# A nanobody against a Nocardia beta-sandwich domain

The target is an LtfC/p132/Gp6 beta-sandwich domain-containing protein from Nocardia, possibly a single domain of it.

Target sequence: MTIGHQPLVDALVLVTGQDFIHEIVMPPGETVPAGTTCALVIYDRAGDIAAEWPATVTSNAIGWDVDAAVADTINIPATYRIYVHYSDGADFCWYRGHVVRD

Starting nanobody: QVQLVESGGGLVQAGGSLRLSCAASGFTFSRYSMAWFRRAPGKEREFVAYIGSITGYTEYTDSVKGRFTISRDHAKNTVSLQMNSLRPEDTAVYYCAKVDSGNYRSSDYWGQGTRVTVSA

The two are predicted to dock like this:
């Protein structure tokens, strides 16, 4: 049993030479509130910040389109977190996990 | 309405310094990553510098690394670009940009620009 808001744990897959394109789509009937922002933060082996990639946020989706040249700079091992910030000041970590290079 | 007003450009000798400033309004400044772009005469607009909204992460195009520093002041809603060791090839109109896209090397929101001219 886990108590508190826990992020979803999943691997973030980066493919050498490939753009990182990903979209989180809201379930039917749910929307992303206006003024919401989102960023994907990558941490290096030492736990230091290696990248912060902002997302496109629409009423129904959150997405990234990171050029391969940028994504290729990420050294493995790495971890990531996806942070969502609501306009009312509420902040959540929706996802976390390891970064995997394919 | 999003407004971005750049200032601080001018004429400077090679090796000199300038500090550009960008006043932002019409959006919740602290929630968005910000960037600087530039357009040299006869060239396409190119990415210069990026600063994140969460961690303070910064990124620079290779030609300005070690010479330029991007910073932001959440209390004043400003983004700055400190440009040191300026070279004639840094001559361009510099644009401040609000990043609201998952491709931060491209932006739909930028200011009118401020001109920087670096003389030999």
């Amino acid at each position: 049993m886990t108590i508190g808001h826990q992020p979803l744990v999943d691997a973030l897959v980066l493919v050498t030479g490939q753009d990182f394109i990903h979209e989180i789509v809201m379930p039917p009937g749910e929307t992303v509130p206006a003024g919401t922002t989102c960023a994907l933060v990558i941490y290096d082996r030492a736990g230091d910040i290696a990248a912060e990639w902002p997302a496109t946020v629409t009423s129904n989706a959150i997405g990234w389109d990171v050029d391969a040249a940028v994504a290729d700079t990420i050294n493995i091992p790495a971890t990531y977190r996806i942070y969502v910030h609501y306009s009312d000041g509420a902040d959540f970590c929706w996802y976390r996990g390891h970064v995997v290079r394919d | 309405q999003v407004q971005l007003v750049e200032s601080g450009g001018g004429l400077v000798q090679a090796g000199g310094s300038l500090r550009l400033s960008c006043a932002a309004s019409g959006f919740t400044f602290s929630r968005y990553s910000m960037a600087w772009f530039r357009r040299a005469p006869g060239k396409e607009r190119e990415f210069v510098a990026y600063i994140g909204s969460i961690t303070g992460y910064t990124e620079y195009t290779d030609s300005v690394k070690g010479r330029f520093t991007i910073s932001r002041d959440h209390a004043k809603n400003t983004v700055s670009l400190q440009m040191n060791s300026l070279r004639p090839e840094d001559t361009a109109v510099y644009y401040c940009a609000k990043v609201d896209s998952g491709n931060y090397r491209s932006s739909d929101y930028w200011g009118q620009g401020t001109r920087v001219t670096v003389s030999a």

The site lies mostly on beta strands. The binder's CDR1 loop meets target T37, H85 and D91. CDR2 gathers around target E52 and the nonpolar A39, V41 and I49, while CDR3 covers target W53, P54, T56, D65 and V70.

All structures and outcomes here are computed rather than measured, and real binding may differ. Each design is made from and compared with the best so far, called the current lead.

## The three loops on the target's strands

Design 1. How does D100N+S101D compare with the starting nanobody?

Result: It is predicted to underperform. Both CDR3 residues originally graze target A55 and T56, with S101 also near P54, and the variant cannot be placed reliably on the target. Moving the negative charge along by one residue may disturb the loop, but such light contacts do not explain the loss.

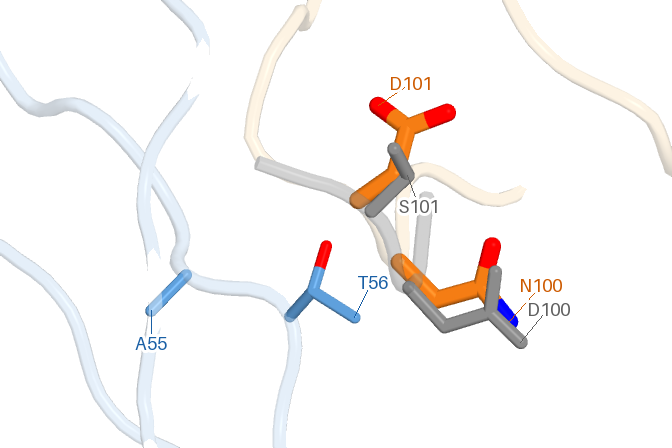
D100N+S101D beside target A55 and T56, with old side chains gray, new ones orange and target residues blue. Dashes in these pictures mark polar contacts in a single prediction; the text goes by what most predictions agree on, which may be fewer bonds.

Design 2. Is T55Y+S101F likely to strengthen binding?

Result: No, predicted binding is much weaker. In CDR2, T55 rests against target V41 and I49 and hydrogen bonds to target E52 through both backbone and side chain. The variant has no dependable bound arrangement. An aromatic ring may be too bulky here, at binder position 101, or at both.

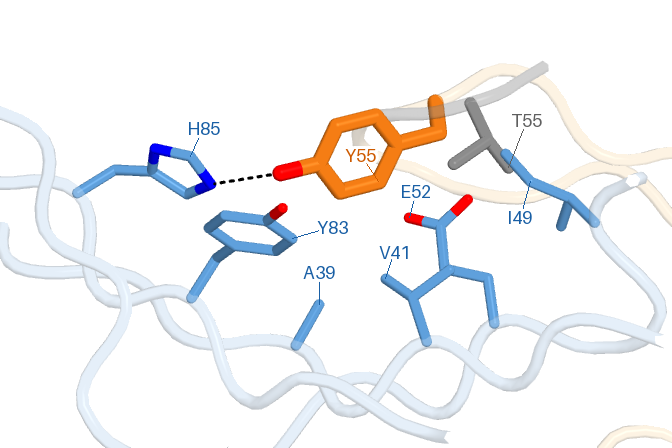
T55Y among target V41, I49, E52 and Y83.

Design 3. What happens to binding with R31N+T55K?

Result: It is expected to go down. In CDR1, R31 lies against target T37 and H85 and forms a salt bridge with D91. Asparagine gives up that charge, while lysine removes the binder T55 hydroxyl that bonds to target E52. Either could matter, and the variant's placement is uncertain.

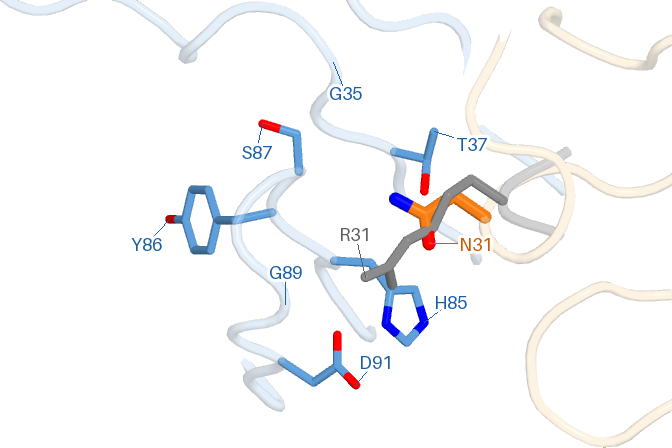
R31N near target T37, H85, Y86 and D91.

Design 4. Does N103G undermine what the current lead does well?

Result: Yes, the predicted loss is large. N103 in CDR3 sits against target D65, and with glycine no convincing complex emerges. Removing the side chain takes away that contact and may also make the loop too flexible, since neighbouring G102 pairs its backbone with that of target D65.

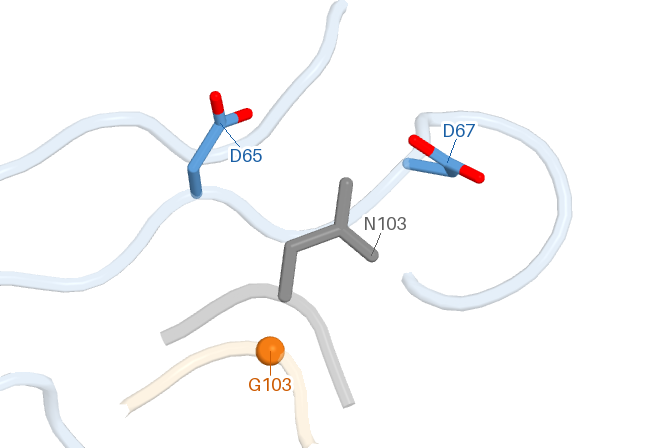
N103G beside target D65 and D67.

Design 5. Does G52N+R105K improve or worsen binding?

Result: It is predicted to worsen it greatly. G52 in CDR2 brushes target E52, and R105 in CDR3 leans on target V70. Asparagine may crowd a spot suited to glycine, and lysine keeps arginine's charge without its flat tip. With no reliable structure for the variant, neither explanation can be preferred.

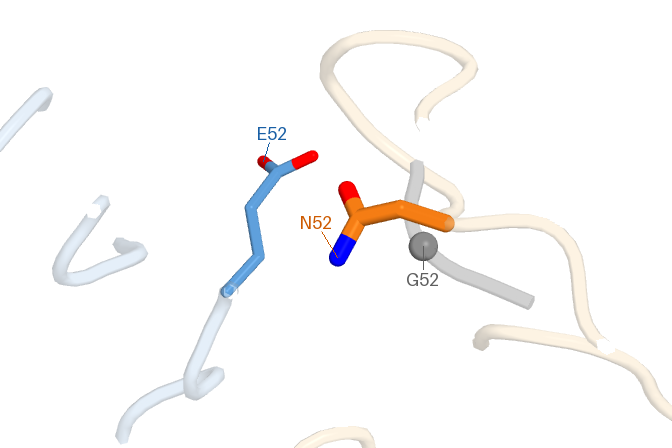
G52N beside target E52.

Design 6. How does S101W alter recognition of the target?

Result: Predicted recognition becomes far worse. Binder S101 only skims target P54, A55 and T56, yet tryptophan leaves the nanobody without a clear docking position. This substitution stands alone, so it suggests that the loop needs a small residue here. Light contact need not mean spare room.

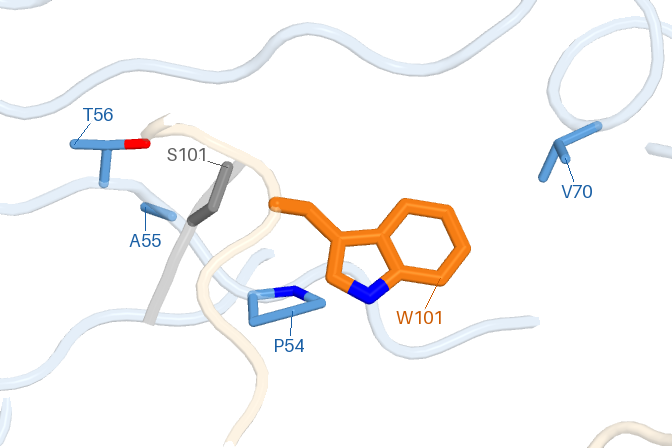
S101W laid onto the earlier design's pose, with target P54, A55, T56 and V70.

## Around target T37 and along CDR3

Design 7. How does S53Y compare with the current lead?

Result: It is predicted to outperform it and becomes the current lead. In CDR2, S53 offers only a backbone hydrogen bond to target E52. Tyrosine keeps this, lays its ring against target A39 and H85, and hydrogen bonds to target T37 and the C38 backbone. Binder I54 also gains contact with target Y83. The benefit plausibly comes from a ring that fills space while carrying a hydroxyl to partners beyond serine's reach.

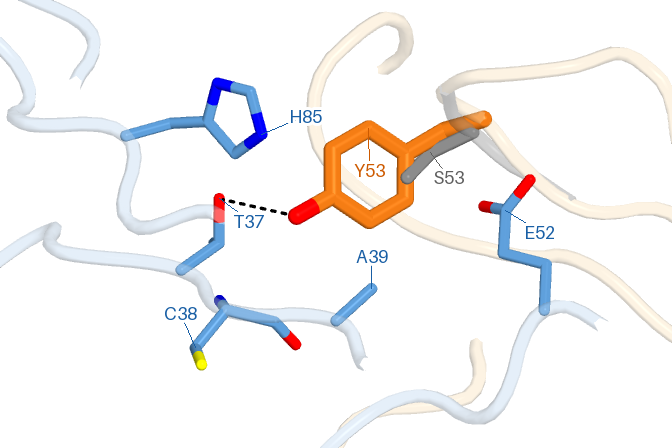
S53Y with target T37, C38, A39, E52 and H85.

Design 8. Is S101Y+Y104I likely to strengthen binding?

Result: No, it is expected to weaken it sharply. In CDR3, Y104 covers target W53, P54 and V70, a nonpolar patch that isoleucine may span less well. The variant's contacts cannot be assigned with confidence, and another large ring at binder position 101 could equally account for the loss.

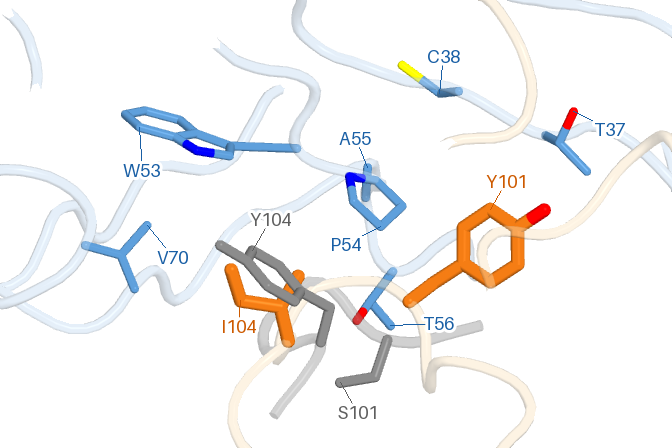
S101Y+Y104I near target W53, P54, A55, T56 and V70.

Design 9. What happens to binding with Y32Q+R105V?

Result: Predicted binding falls steeply. Y32 in CDR1 rests on target T37, and R105 in CDR3 on target V70. Glutamine lacks the ring and valine the reach, so both contacts may suffer, although no trustworthy complex is available to show it.

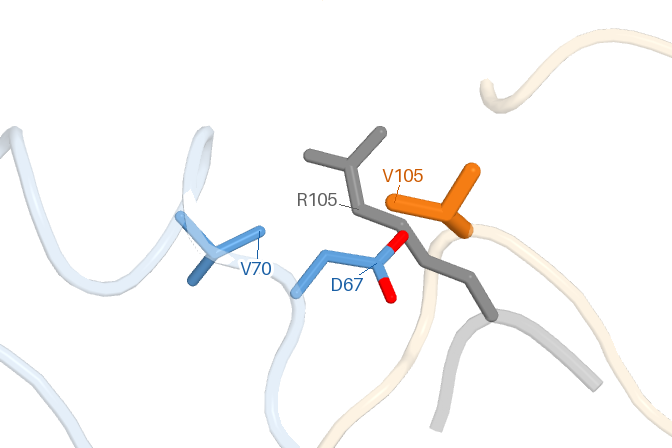
R105V near target D67 and V70.

Design 10. Does N103R undermine the current lead's fit?

Result: Yes, it is predicted to bind less well. Binder N103 fits against target D65, whereas arginine only grazes D65 and T56. A positive side chain beside an aspartate looks attractive, but no salt bridge forms in this model to make up for the looser packing.

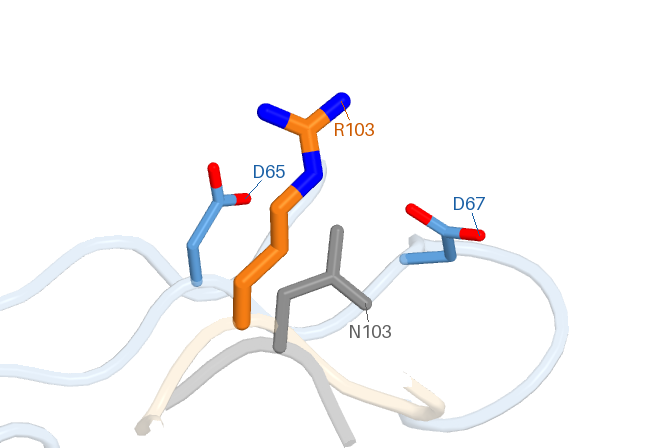
N103R beside target D65 and D67.

Design 11. Does D100N+Y104R improve or worsen binding?

Result: Computed binding is far worse, with no well-defined complex. Arginine puts a charge where binder Y104 covers target W53, P54 and V70, probably a poor match for that nonpolar surface. D100N, near target A55 and T56, also appears in design 1 and may contribute.

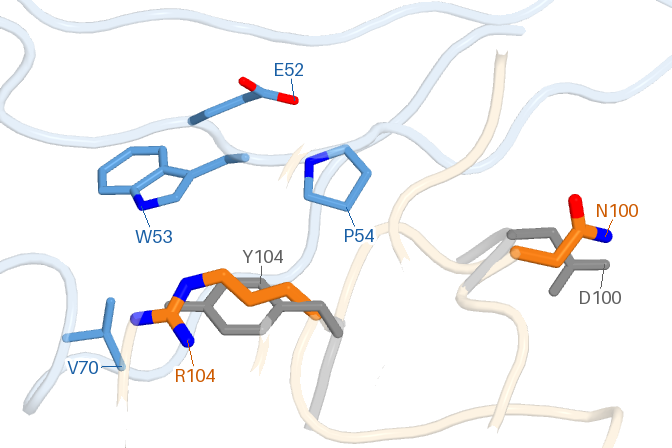
D100N+Y104R with target E52, W53, P54 and V70.

Design 12. How does R31S alter recognition?

Result: Predicted recognition is about unchanged, and the current lead keeps R31. Serine retains the backbone hydrogen bond to target T37 while losing the packing against target H85 and the salt bridge with D91. Those side-chain contacts therefore seem dispensable. This points toward T55K as the problem in design 3, though asparagine need not behave like serine.

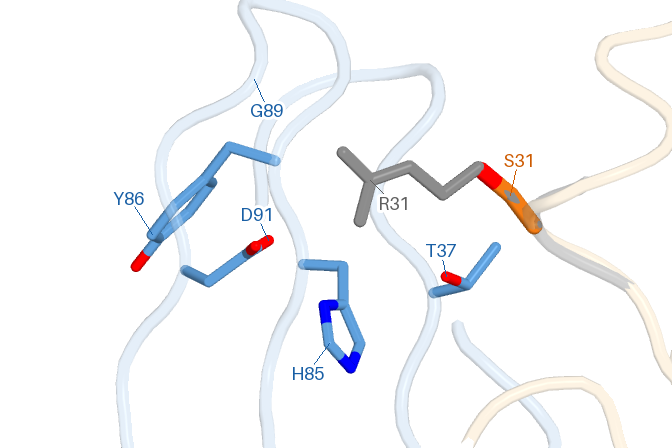
R31S near target T37, H85, Y86 and D91.

## CDR2 around target E52

Design 13. How does Y50N+T55I compare with the current lead?

Result: It is predicted to underperform by a wide margin, and its position on the target is unresolved. Binder Y50 hydrogen bonds to the target E52 backbone and lies against P54, both probably beyond asparagine's reach. Isoleucine preserves the branching of binder T55 but lacks its hydroxyl. Each substitution may thus loosen the hold on target E52.

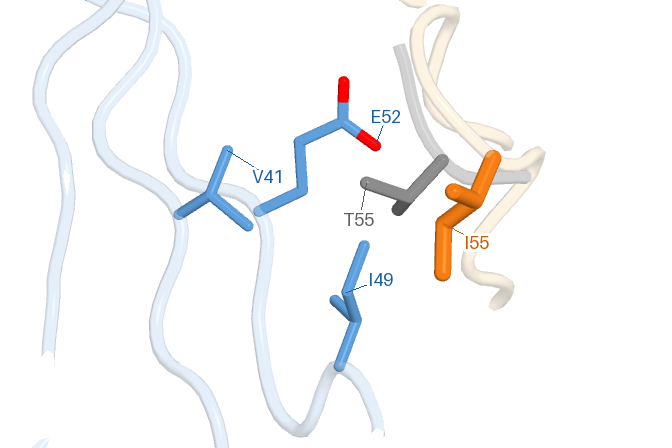
T55I with target V41, I49 and E52.

Design 14. Is Y50R+E59D likely to strengthen binding?

Result: No, it is expected to weaken it. Binder R50 loses the tyrosine's contacts with target E52 and P54, and the shorter D59 no longer brushes target V70. Nearby, binder I54 gains packing against target A39, while binder Y57 trades contact with target E52 for a hydrogen bond to the A50 backbone. These adjustments apparently fail to compensate.

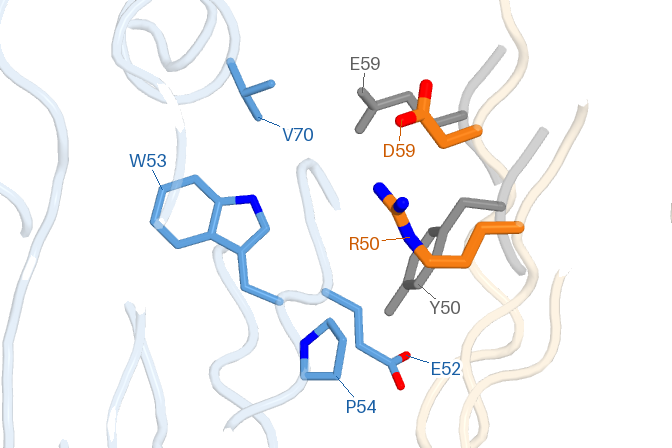
Y50R+E59D with target E52, W53, P54 and V70.

Design 15. What happens to binding with Y53H?

Result: Predicted binding drops greatly, and no reliable placement remains. Histidine is aromatic but shorter and more polar than tyrosine. It probably cannot both sit against target A39 and H85 and reach T37 and the C38 backbone. Since even serine supports a complex here, a ring with mismatched chemistry may carry its own cost.

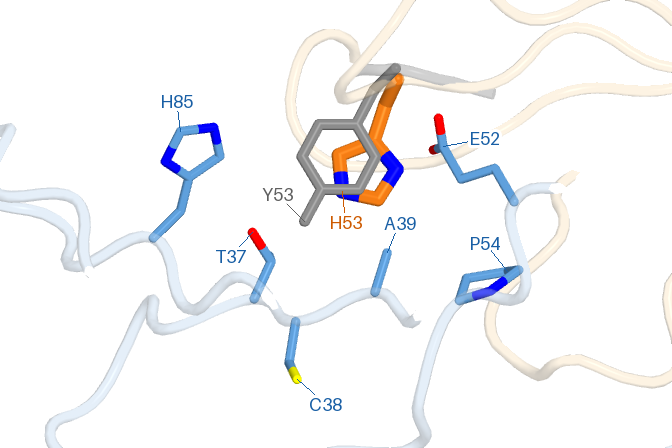
Y53H among target T37, C38, A39, E52 and H85.

## The interface rim and target D65

Design 16. Does T58K+D100T undermine what the current lead does well?

Result: No, it is predicted to build on it, and both substitutions join S53Y in the current lead. Position 58 in CDR2 has no stable target contact before or after, and position 100 in CDR3 still only grazes target A55 and T56. The contacts do not explain the gain. A more positive binder may suit this acidic target, but that is conjecture.

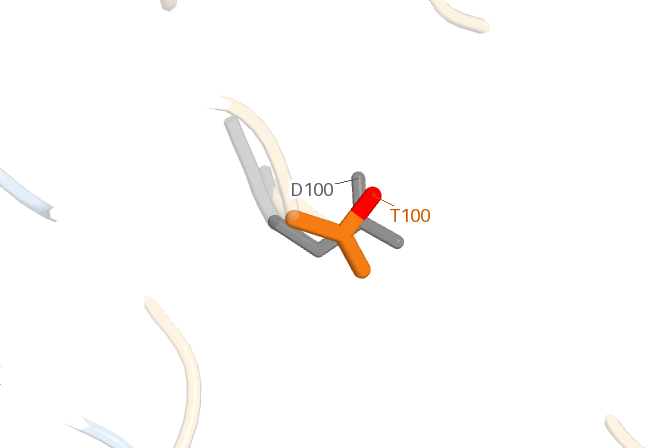
D100T, with no target residue close enough to be drawn.

Design 17. Does S33A+N103S improve or worsen binding?

Result: It is predicted to worsen it severely. In CDR1, alanine loses the faint contacts of S33 with target E52 and P54, while binder S103 still sits against target D65. These small changes do not account for so large a loss, and neither substitution can be singled out.

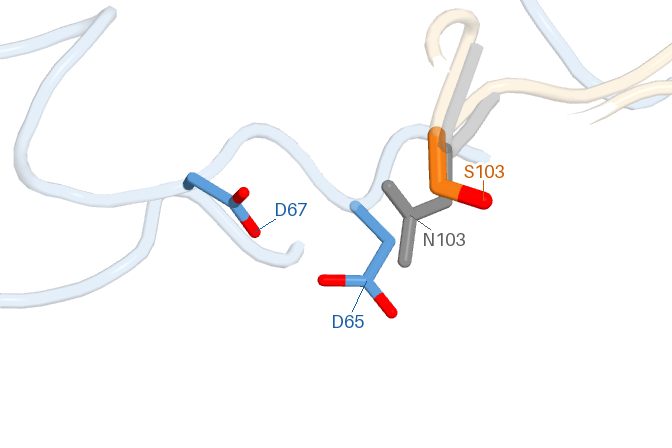
N103S beside target D65 and D67.

Design 18. How does G56E+N103R alter recognition?

Result: Predicted recognition improves, and both substitutions are carried forward. In CDR2, E56 only skims target E52, as glycine does. Binder R103 keeps the packing against target D65 and adds a salt bridge to it. That bridge is a plausible source of the gain, but N103R alone fares worse in design 10. Its value may depend on G56E, on the inherited T58K+D100T, or on both.

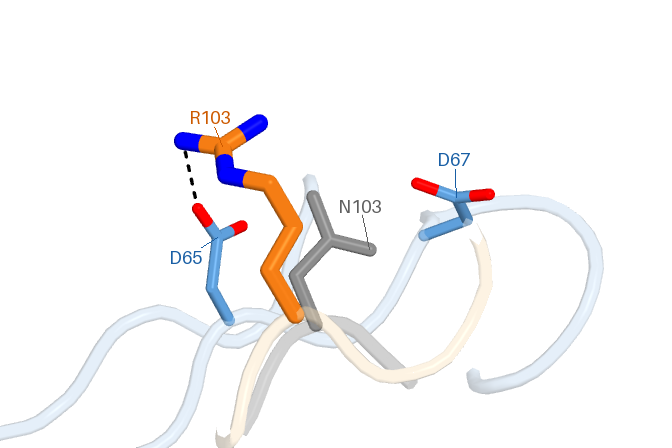
N103R with target D65 and D67.

## The whole interface

Design 18 is the best overall. It carries S53Y+G56E+T58K+D100T+N103R and is predicted to bind far better than the start, with a confidently modelled interface.

Final sequence: QVQLVESGGGLVQAGGSLRLSCAASGFTFSRYSMAWFRRAPGKEREFVAYIGYITEYKEYTDSVKGRFTISRDHAKNTVSLQMNSLRPEDTAVYYCAKVTSGRYRSSDYWGQGTRVTVSA

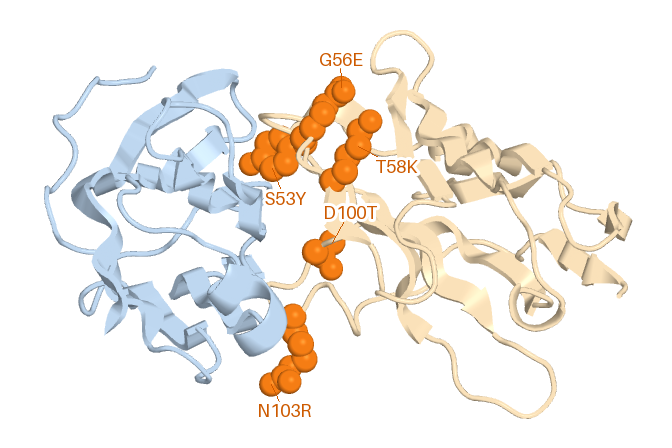
The final complex, with the target pale blue, the binder pale orange and side chains that differ from the start as orange spheres.

The predictions favor a CDR2 that holds target E52 with hydrogen bonds and covers the nonpolar surface beside it. The clearest preference is for tyrosine at binder position 53, which in the final complex lies against target A39 and H85 and hydrogen bonds to T37 and H85. Histidine is a poor replacement. Binder Y50, I54, T55 and Y57 complete this patch. Every design replacing the aromatic Y50 or the small, hydroxyl-bearing T55 fares worse, though always with a second substitution present.

In CDR3, the predictions favor a small residue at 101 and, on the weaker evidence of paired substitutions, keeping Y104 against target W53 and P54 and R105 against target V70. Binder position 103 appears to need a side chain that stays against target D65: asparagine serves, and arginine is favored only in the setting where it also forms the salt bridge. In CDR1, position 31 accepts arginine or serine, both of which keep the backbone bond to target T37.

The changes to avoid are bulky rings at binder position 101, glycine at 103, and any that strip hydrogen bonds from target E52. A new charge pair is worth judging within the whole design, because the same substitution can make different predicted contacts in different backgrounds.